# Side-chain replacements in a nanobody against an NADH dehydrogenase subunit

The target was the 30 kDa subunit of NADH dehydrogenase (ubiquinone) from Desulfurobacteriaceae.

Target sequence: MLEDIKERIQEEFGFKTEPYDTNILLVHGEKEKIKDFLKFLKHSGFNYPHTISVVDYTPKGEGFQINYIIENIEEKKFVIVRVNLLEDELFIPSVCDVFPALQPHEREAWEMFGIEFVGNPRLEVMLLPEWAKGTFPLRKSYDFEKHRKEKK

Starting nanobody (VHH) sequence: ELQLVESGGGLVQAGGSLTVSCAASGSPLRLYLFGWSRQAPGKERELVAEINPFGVTNYADTVKGRFTISRDNAKNTLYLQMNSLKPEDTAMYYCAAKRARSRNLPPAHYWGQGTQVTVSG

Computed backbone of the complex, before any changes:
Amino acid sequence: MLEDIKERIQEEFGFKTEPYDTNILLVHGEKEKIKDFLKFLKHSGFNYPHTISVVDYTPKGEGFQINYIIENIEEKKFVIVRVNLLEDELFIPSVCDVFPALQPHEREAWEMFGIEFVGNPRLEVMLLPEWAKGTFPLRKSYDFEKHRKEKK
Amino acid sequence: ELQLVESGGGLVQAGGSLTVSCAASGSPLRLYLFGWSRQAPGKERELVAEINPFGVTNYADTVKGRFTISRDNAKNTLYLQMNSLKPEDTAMYYCAAKRARSRNLPPAHYWGQGTQVTVSG
């Protein structure tokens, strides 16, 4: 199971993999492909999402590390999908349309670290806010931190 | 500082096609959520189409199937291809952007000055 999926991961996504522990595969993913990759895992039998774990490496100048922990319950195997985010590009696609159970975990990561999950309906930062539908002047800033705090 | 300049507007006959462009400068497109809005005389500005940093698009019902938003990150340019144009599509078309989350940069929203599209019946 894990050896077969390793070959498919390399062929279809080009992601590096390594053993993390017995029955646990670590996959070094990319934020641009995370939704498609989680769909691939789901269709490959990894259909039980446990959590999203975030590690803040910004004190070392290394940005943020997001880990998605997904299980194949039938095989008792796990995949950790690891994505690194630059602190200047602190956004990633929401995966709640693939794994709805991850919605509270995306919310927690947003609340704790300010990570924008693009397309999450509970956290929706409008791509073009309501003012885009009306007449308004050019603006150079928008207080994301105030909006994040107000939605808690 | 992101600057947006629209171009490609003009006069077109009903049933015709037109592409408007939005040239971005000062920052890469991949850092922004983009959209096109339009405003006809005496009407409120309305959202037409949007595209997020990951390429996912959304359209107003009035233009679905006729308009296509796209971007070229290498040219730092956003496009709106408009087909099967109707006189009701006559408006000033505005490119708009919202900066995606950055820890070190404040939130920001930007607009171009618009390009006129006129559809004659």

The site on the target included an acidic loop (Glu87, Asp88 and Glu89), strands bearing Phe91, Ile92, Pro93, Glu116 and Val118, and the helical residues Glu124 and Trp131. Each chain was numbered sequentially, without an antibody numbering scheme. Every structure and every verdict on binding came from prediction, and none from measurement.

## Step 1: Leu35, Tyr54 and Gln103

Leucine in place of the binder's Gly35, tyrosine in place of Phe54 and glutamine in place of Arg103 were together strongly disfavored by the calculation relative to the parent sequence, meaning the best design so far. Phe54 in CDR2 had rested against target Lys31, Glu32, Phe91, Ile92, Pro93 and Val118. Arg103 in CDR3 had formed a salt bridge with target Glu87 and a hydrogen bond with Thr58, whereas Gly35 made little contact. The variant could not be placed reliably, and no single replacement could be blamed.

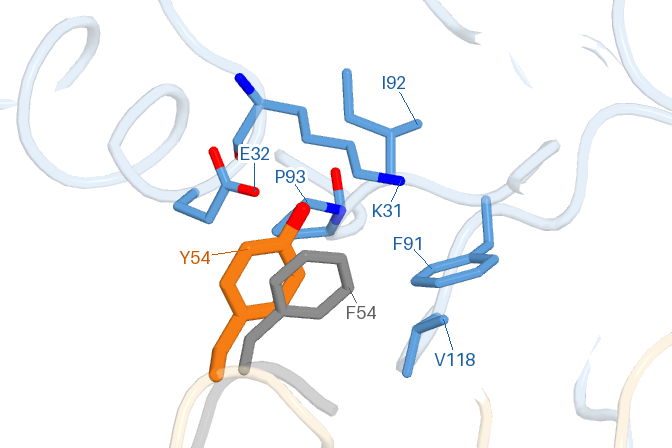
Tyrosine (orange) in place of Phe54 (gray), overlaid on the parent pose, with target residues including Phe91, Pro93 and Val118 in blue. In every panel, a dashed line is a polar contact in that particular model; some don't hold up in repeat predictions, and the text doesn't count them.

## Step 2: Tyr30, Asp50 and Met110

Tyrosine in place of Arg30, aspartate in place of Glu50 and methionine in place of Tyr110 were heavily disfavored as a set. Arg30 in CDR1 had paired with target Glu89, while the other two only grazed the target. Losing that salt bridge may have mattered, but no dependable pose emerged to show it.

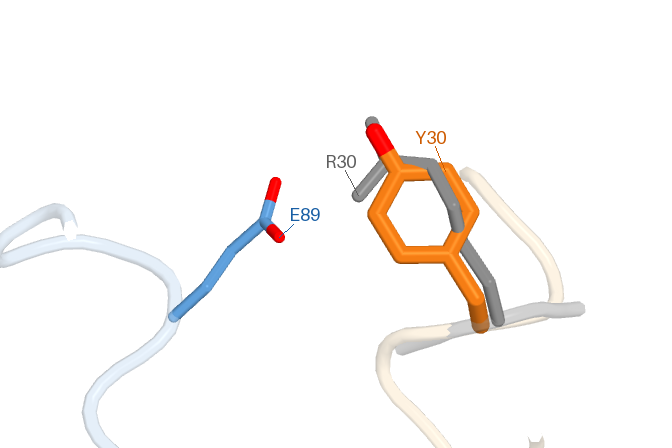
Tyrosine in place of Arg30, overlaid on the parent pose beside target Glu89.

## Step 3: Lys101

Lysine in place of Arg101 was disfavored by the calculation. This CDR3 arginine had packed against target Leu90, Glu116 and Phe144, hydrogen-bonded to the Gly114 backbone and formed a salt bridge with Glu145. Lysine kept the charge yet left the pose uncertain, suggesting that arginine's reach and broad, hydrogen-bonding guanidinium group mattered.

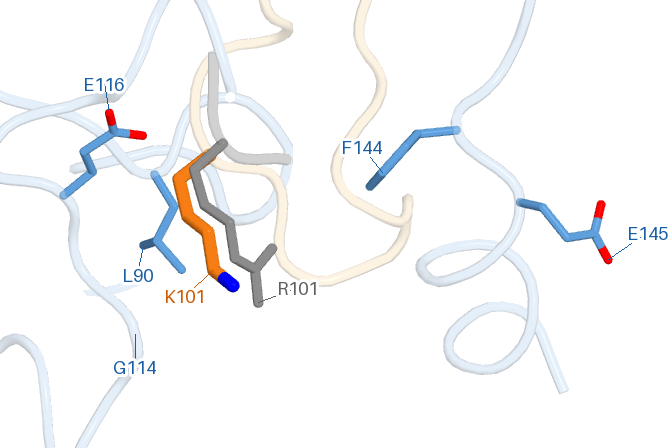
Lysine in place of Arg101, with target Leu90, Gly114, Glu116, Phe144 and Glu145.

## Step 4: Trp108

With tryptophan in place of Ala108 in CDR3, the design was strongly disfavored. Alanine had only brushed target Lys140. The large indole ring may have lacked room, although the variant's placement was too uncertain to confirm this.

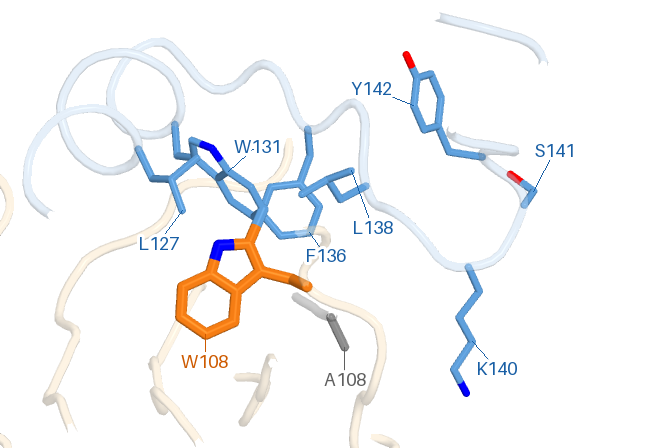
Tryptophan in place of Ala108, with target residues including Trp131, Phe136 and Lys140.

## Step 5: Phe52

Phenylalanine in place of Asn52 was disfavored by a wide margin. The CDR2 asparagine had lain against target Val118, and the variant found no convincing pose. Although valine is a natural partner for nonpolar groups, an aromatic ring was perhaps too bulky here.

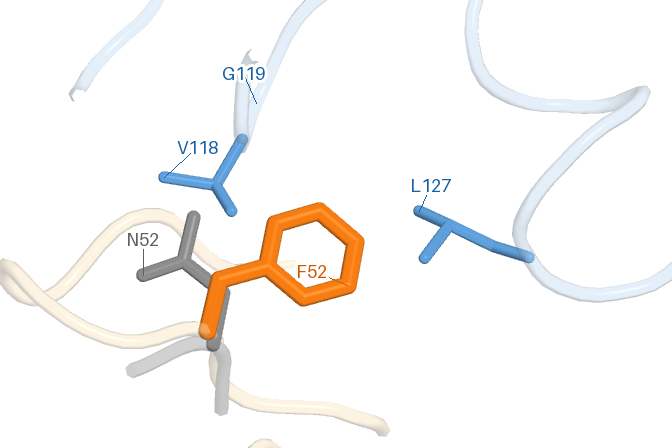
Phenylalanine in place of Asn52, with target Val118, Gly119 and Leu127.

## Step 6: Gly104

Glycine in place of Asn104 was neither favored nor disfavored, and the parent sequence was retained. The CDR3 asparagine had hydrogen-bonded to target Glu87 and Asp88, whereas glycine made no consistent contact. Those bonds apparently added little, as is common when water can satisfy the same groups.

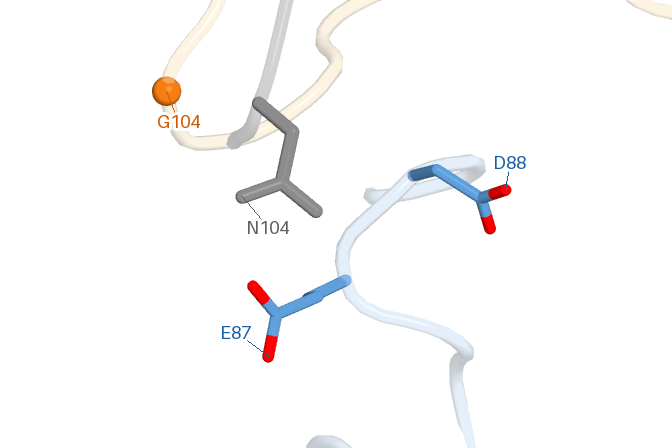
Glycine in place of Asn104, with target Glu87 and Asp88.

## Step 7: Arg98

Arginine in place of Lys98 was favored by the calculation and entered the parent sequence. Both residues formed a salt bridge from CDR3 to target Glu116, while binder Arg45 lost its contact with target Gly134. Arginine may have met the carboxylate with better geometry, but the contacts alone did not explain the gain.

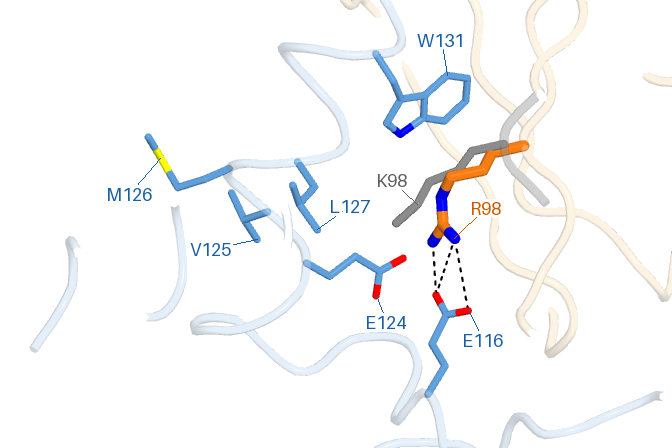
Arginine in place of Lys98, with target residues including Glu116, Glu124 and Trp131.

## Step 8: Met53, Val97 and Asn103

The combination of methionine in place of Pro53, valine in place of Ala97 and asparagine in place of Arg103 was strongly disfavored. Pro53 had touched target Phe91, Ala97 had scarcely reached Trp131, and Arg103 had engaged Thr58, Phe64 and Glu87. No reliable pose remained. As in step 1, losing the long, cationic Arg103 was a plausible cause, but it was not tested alone.

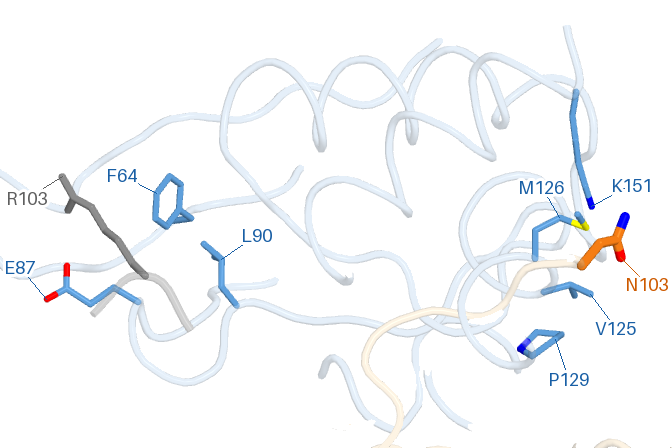
Asparagine in place of Arg103, overlaid on the parent pose, with target residues including Phe64, Glu87 and Leu90.

## Step 9: Asp50, Asn98 and Gln104

Aspartate in place of Glu50, asparagine in place of Arg98 and glutamine in place of Asn104 gave a sharply disfavored variant. Its position on the target was unresolved. Because Glu50 had only skimmed target Leu128 and position 104 had tolerated glycine, suspicion fell mainly on the neutral Asn98, which could not keep the salt bridge to target Glu116.

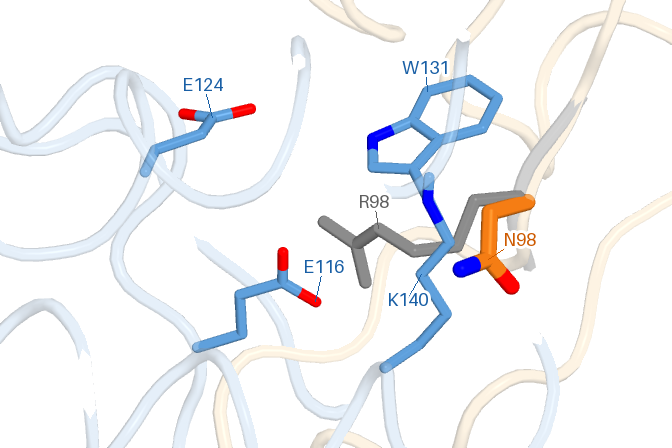
Asparagine in place of Arg98, overlaid on the parent pose, with target Glu116, Glu124, Trp131 and Lys140.

## Step 10: Ser100

Serine in place of Ala100 in CDR3 was disfavored. Like alanine, serine contacted target Phe91, but the binder shifted. A polar hydroxyl probably suited this aromatic surface less well than a plain methyl group.

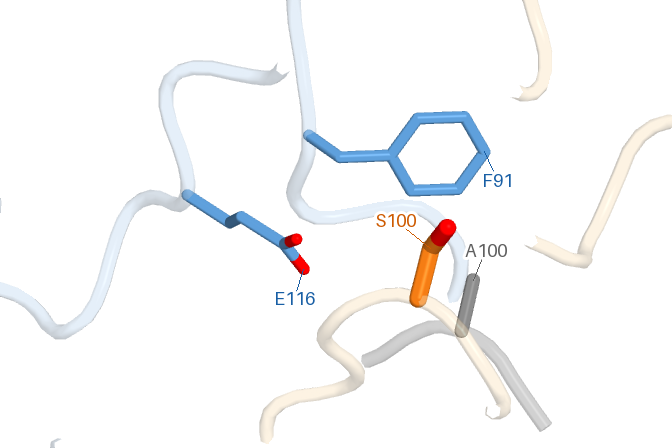
Serine in place of Ala100, with target Phe91 and Glu116.

## Step 11: Tyr31, Phe33 and Arg52

Tyrosine in place of Leu31, phenylalanine in place of Leu33 and arginine in place of Asn52 were jointly disfavored. Tyr31 kept the contact with target Glu89, and Phe33 pressed against Glu116 and Val118, which leucine had hardly met. Arg52 stayed on target Val118 and added a salt bridge to Glu124. The added contacts did not explain the decline, a reminder that a fuller interface need not improve predicted binding.

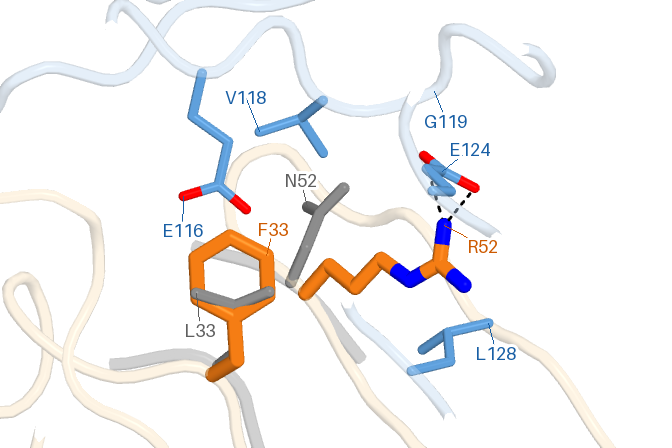
Phenylalanine in place of Leu33 and arginine in place of Asn52, with target residues including Glu116, Val118 and Glu124.

## Step 12: Leu100

With leucine in place of Ala100, the calculation favored the variant, which became the parent sequence. Leucine retained the contact with target Phe91 and also reached Val118, while the pose shifted and binder Pro53 left Phe91. The longer nonpolar side chain probably covered this hydrophobic patch more fully.

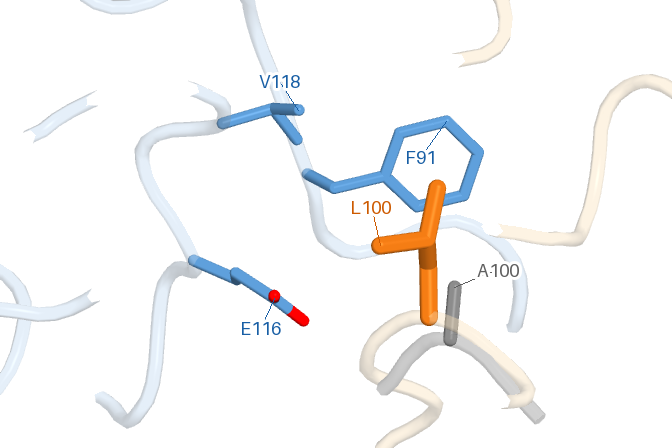
Leucine in place of Ala100, with target Phe91, Glu116 and Val118.

## Step 13: Met34, Asp52 and Asn102

Methionine in place of Phe34, aspartate in place of Asn52 and asparagine in place of Ser102 were favored together, and all were carried forward. Met34 lacked phenylalanine's faint contact with target Leu127, Asp52 remained against Val118, and Asn102 added a hydrogen bond to the Asp88 backbone. As the pose moved, binder Pro53 and Phe54 picked up target Phe91 and Lys31, respectively, and binder Asn104 lost its bond to Asp88. The benefit could not be assigned to any one replacement.

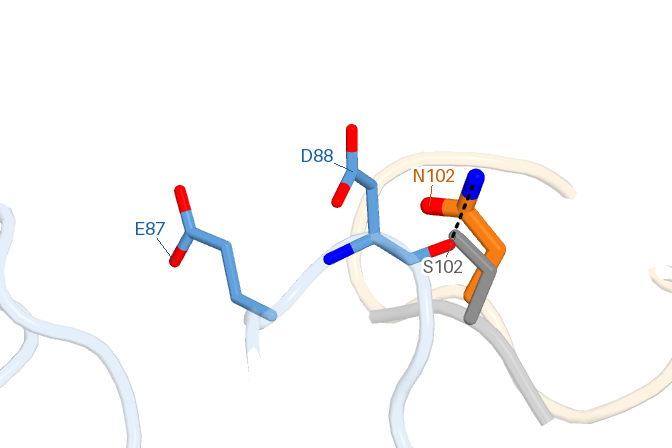
Asparagine in place of Ser102, with target Glu87 and Asp88.

## Step 14: Val100

Valine in place of Leu100 was strongly disfavored by the calculation. Leucine had sat against target Phe91, and valine touched both Phe91 and Glu116 in a shifted pose. Hydrophobicity alone seemed insufficient, perhaps because the shorter, β-branched side chain fitted only if the binder moved.

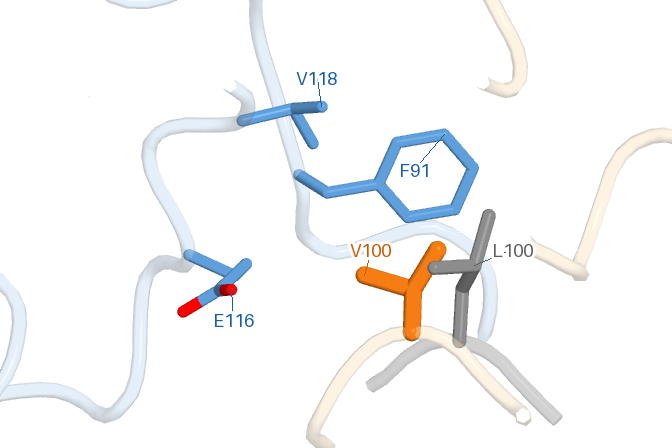
Valine in place of Leu100, with target Phe91, Glu116 and Val118.

## Step 15: Ser100

Serine in place of Leu100 left the design heavily disfavored. Leucine's nonpolar bulk against target Phe91 was gone, and no trustworthy pose was obtained. In line with step 10, a small polar residue appeared ill suited to this patch.

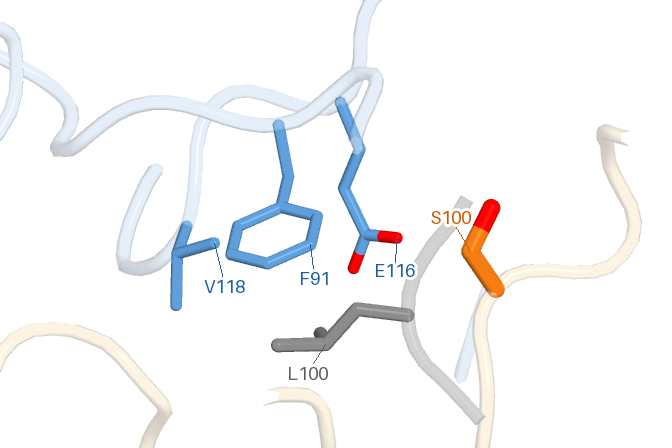
Serine in place of Leu100, overlaid on the parent pose, with target Phe91, Glu116 and Val118.

## Step 16: His54

Histidine in place of Phe54 was disfavored by a large margin. Phenylalanine had nestled among target Phe91, Ile92, Pro93 and Val118, beside Lys31 and Glu32, whereas the variant could not be positioned with confidence. Histidine's smaller, more polar ring probably matched this largely nonpolar surface poorly. The tyrosine variant of step 1 fitted a dislike of polarity here, though it carried other replacements.

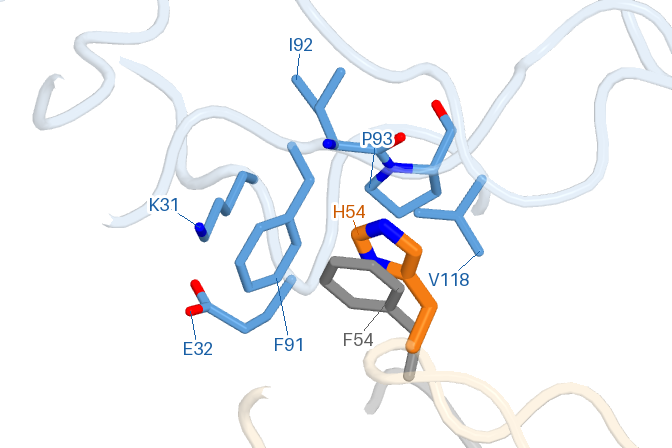
Histidine in place of Phe54, overlaid on the parent pose, with target residues including Phe91, Pro93 and Val118.

## The resulting design

The best design carried Met34, Asp52, Arg98, Leu100 and Asn102. The calculation strongly favored it over the starting sequence, and its interface was predicted with confidence.

Final sequence: ELQLVESGGGLVQAGGSLTVSCAASGSPLRLYLMGWSRQAPGKERELVAEIDPFGVTNYADTVKGRFTISRDNAKNTLYLQMNSLKPEDTAMYYCAARRLRNRNLPPAHYWGQGTQVTVSG

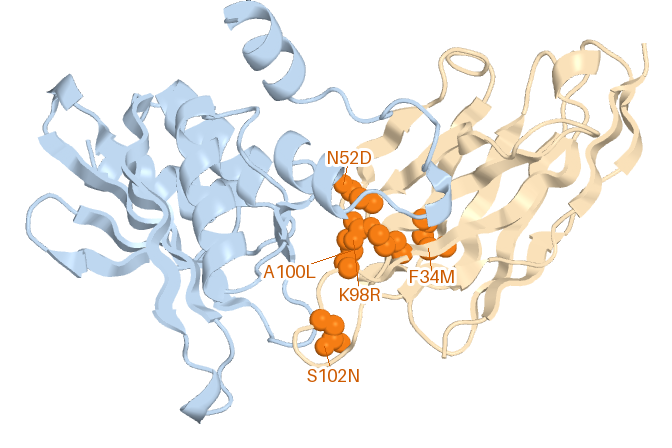
The final complex, with the target in pale blue, the binder in pale orange and side chains differing from the start as orange spheres.

## What the predictions favored

The predictions favored nonpolar coverage of the target surface around Phe91, with phenylalanine at binder position 54 and leucine at 100. They preferred arginine to lysine both at 98, opposite target Glu116, and at 101, against target Leu90 and Gly114. Binder Arg30 and Arg103 paired with target Glu89 and Glu87, and Asn102 bonded to the same acidic loop, although support for these three came only from combined replacements. Binder position 52 accepted compact asparagine or aspartate, and position 104 tolerated glycine.

The calculation argued against bulky aromatic residues at binder positions 52 and 108, more polar rings at 54, serine or valine at 100, and combinations that removed the arginines facing the target's glutamates.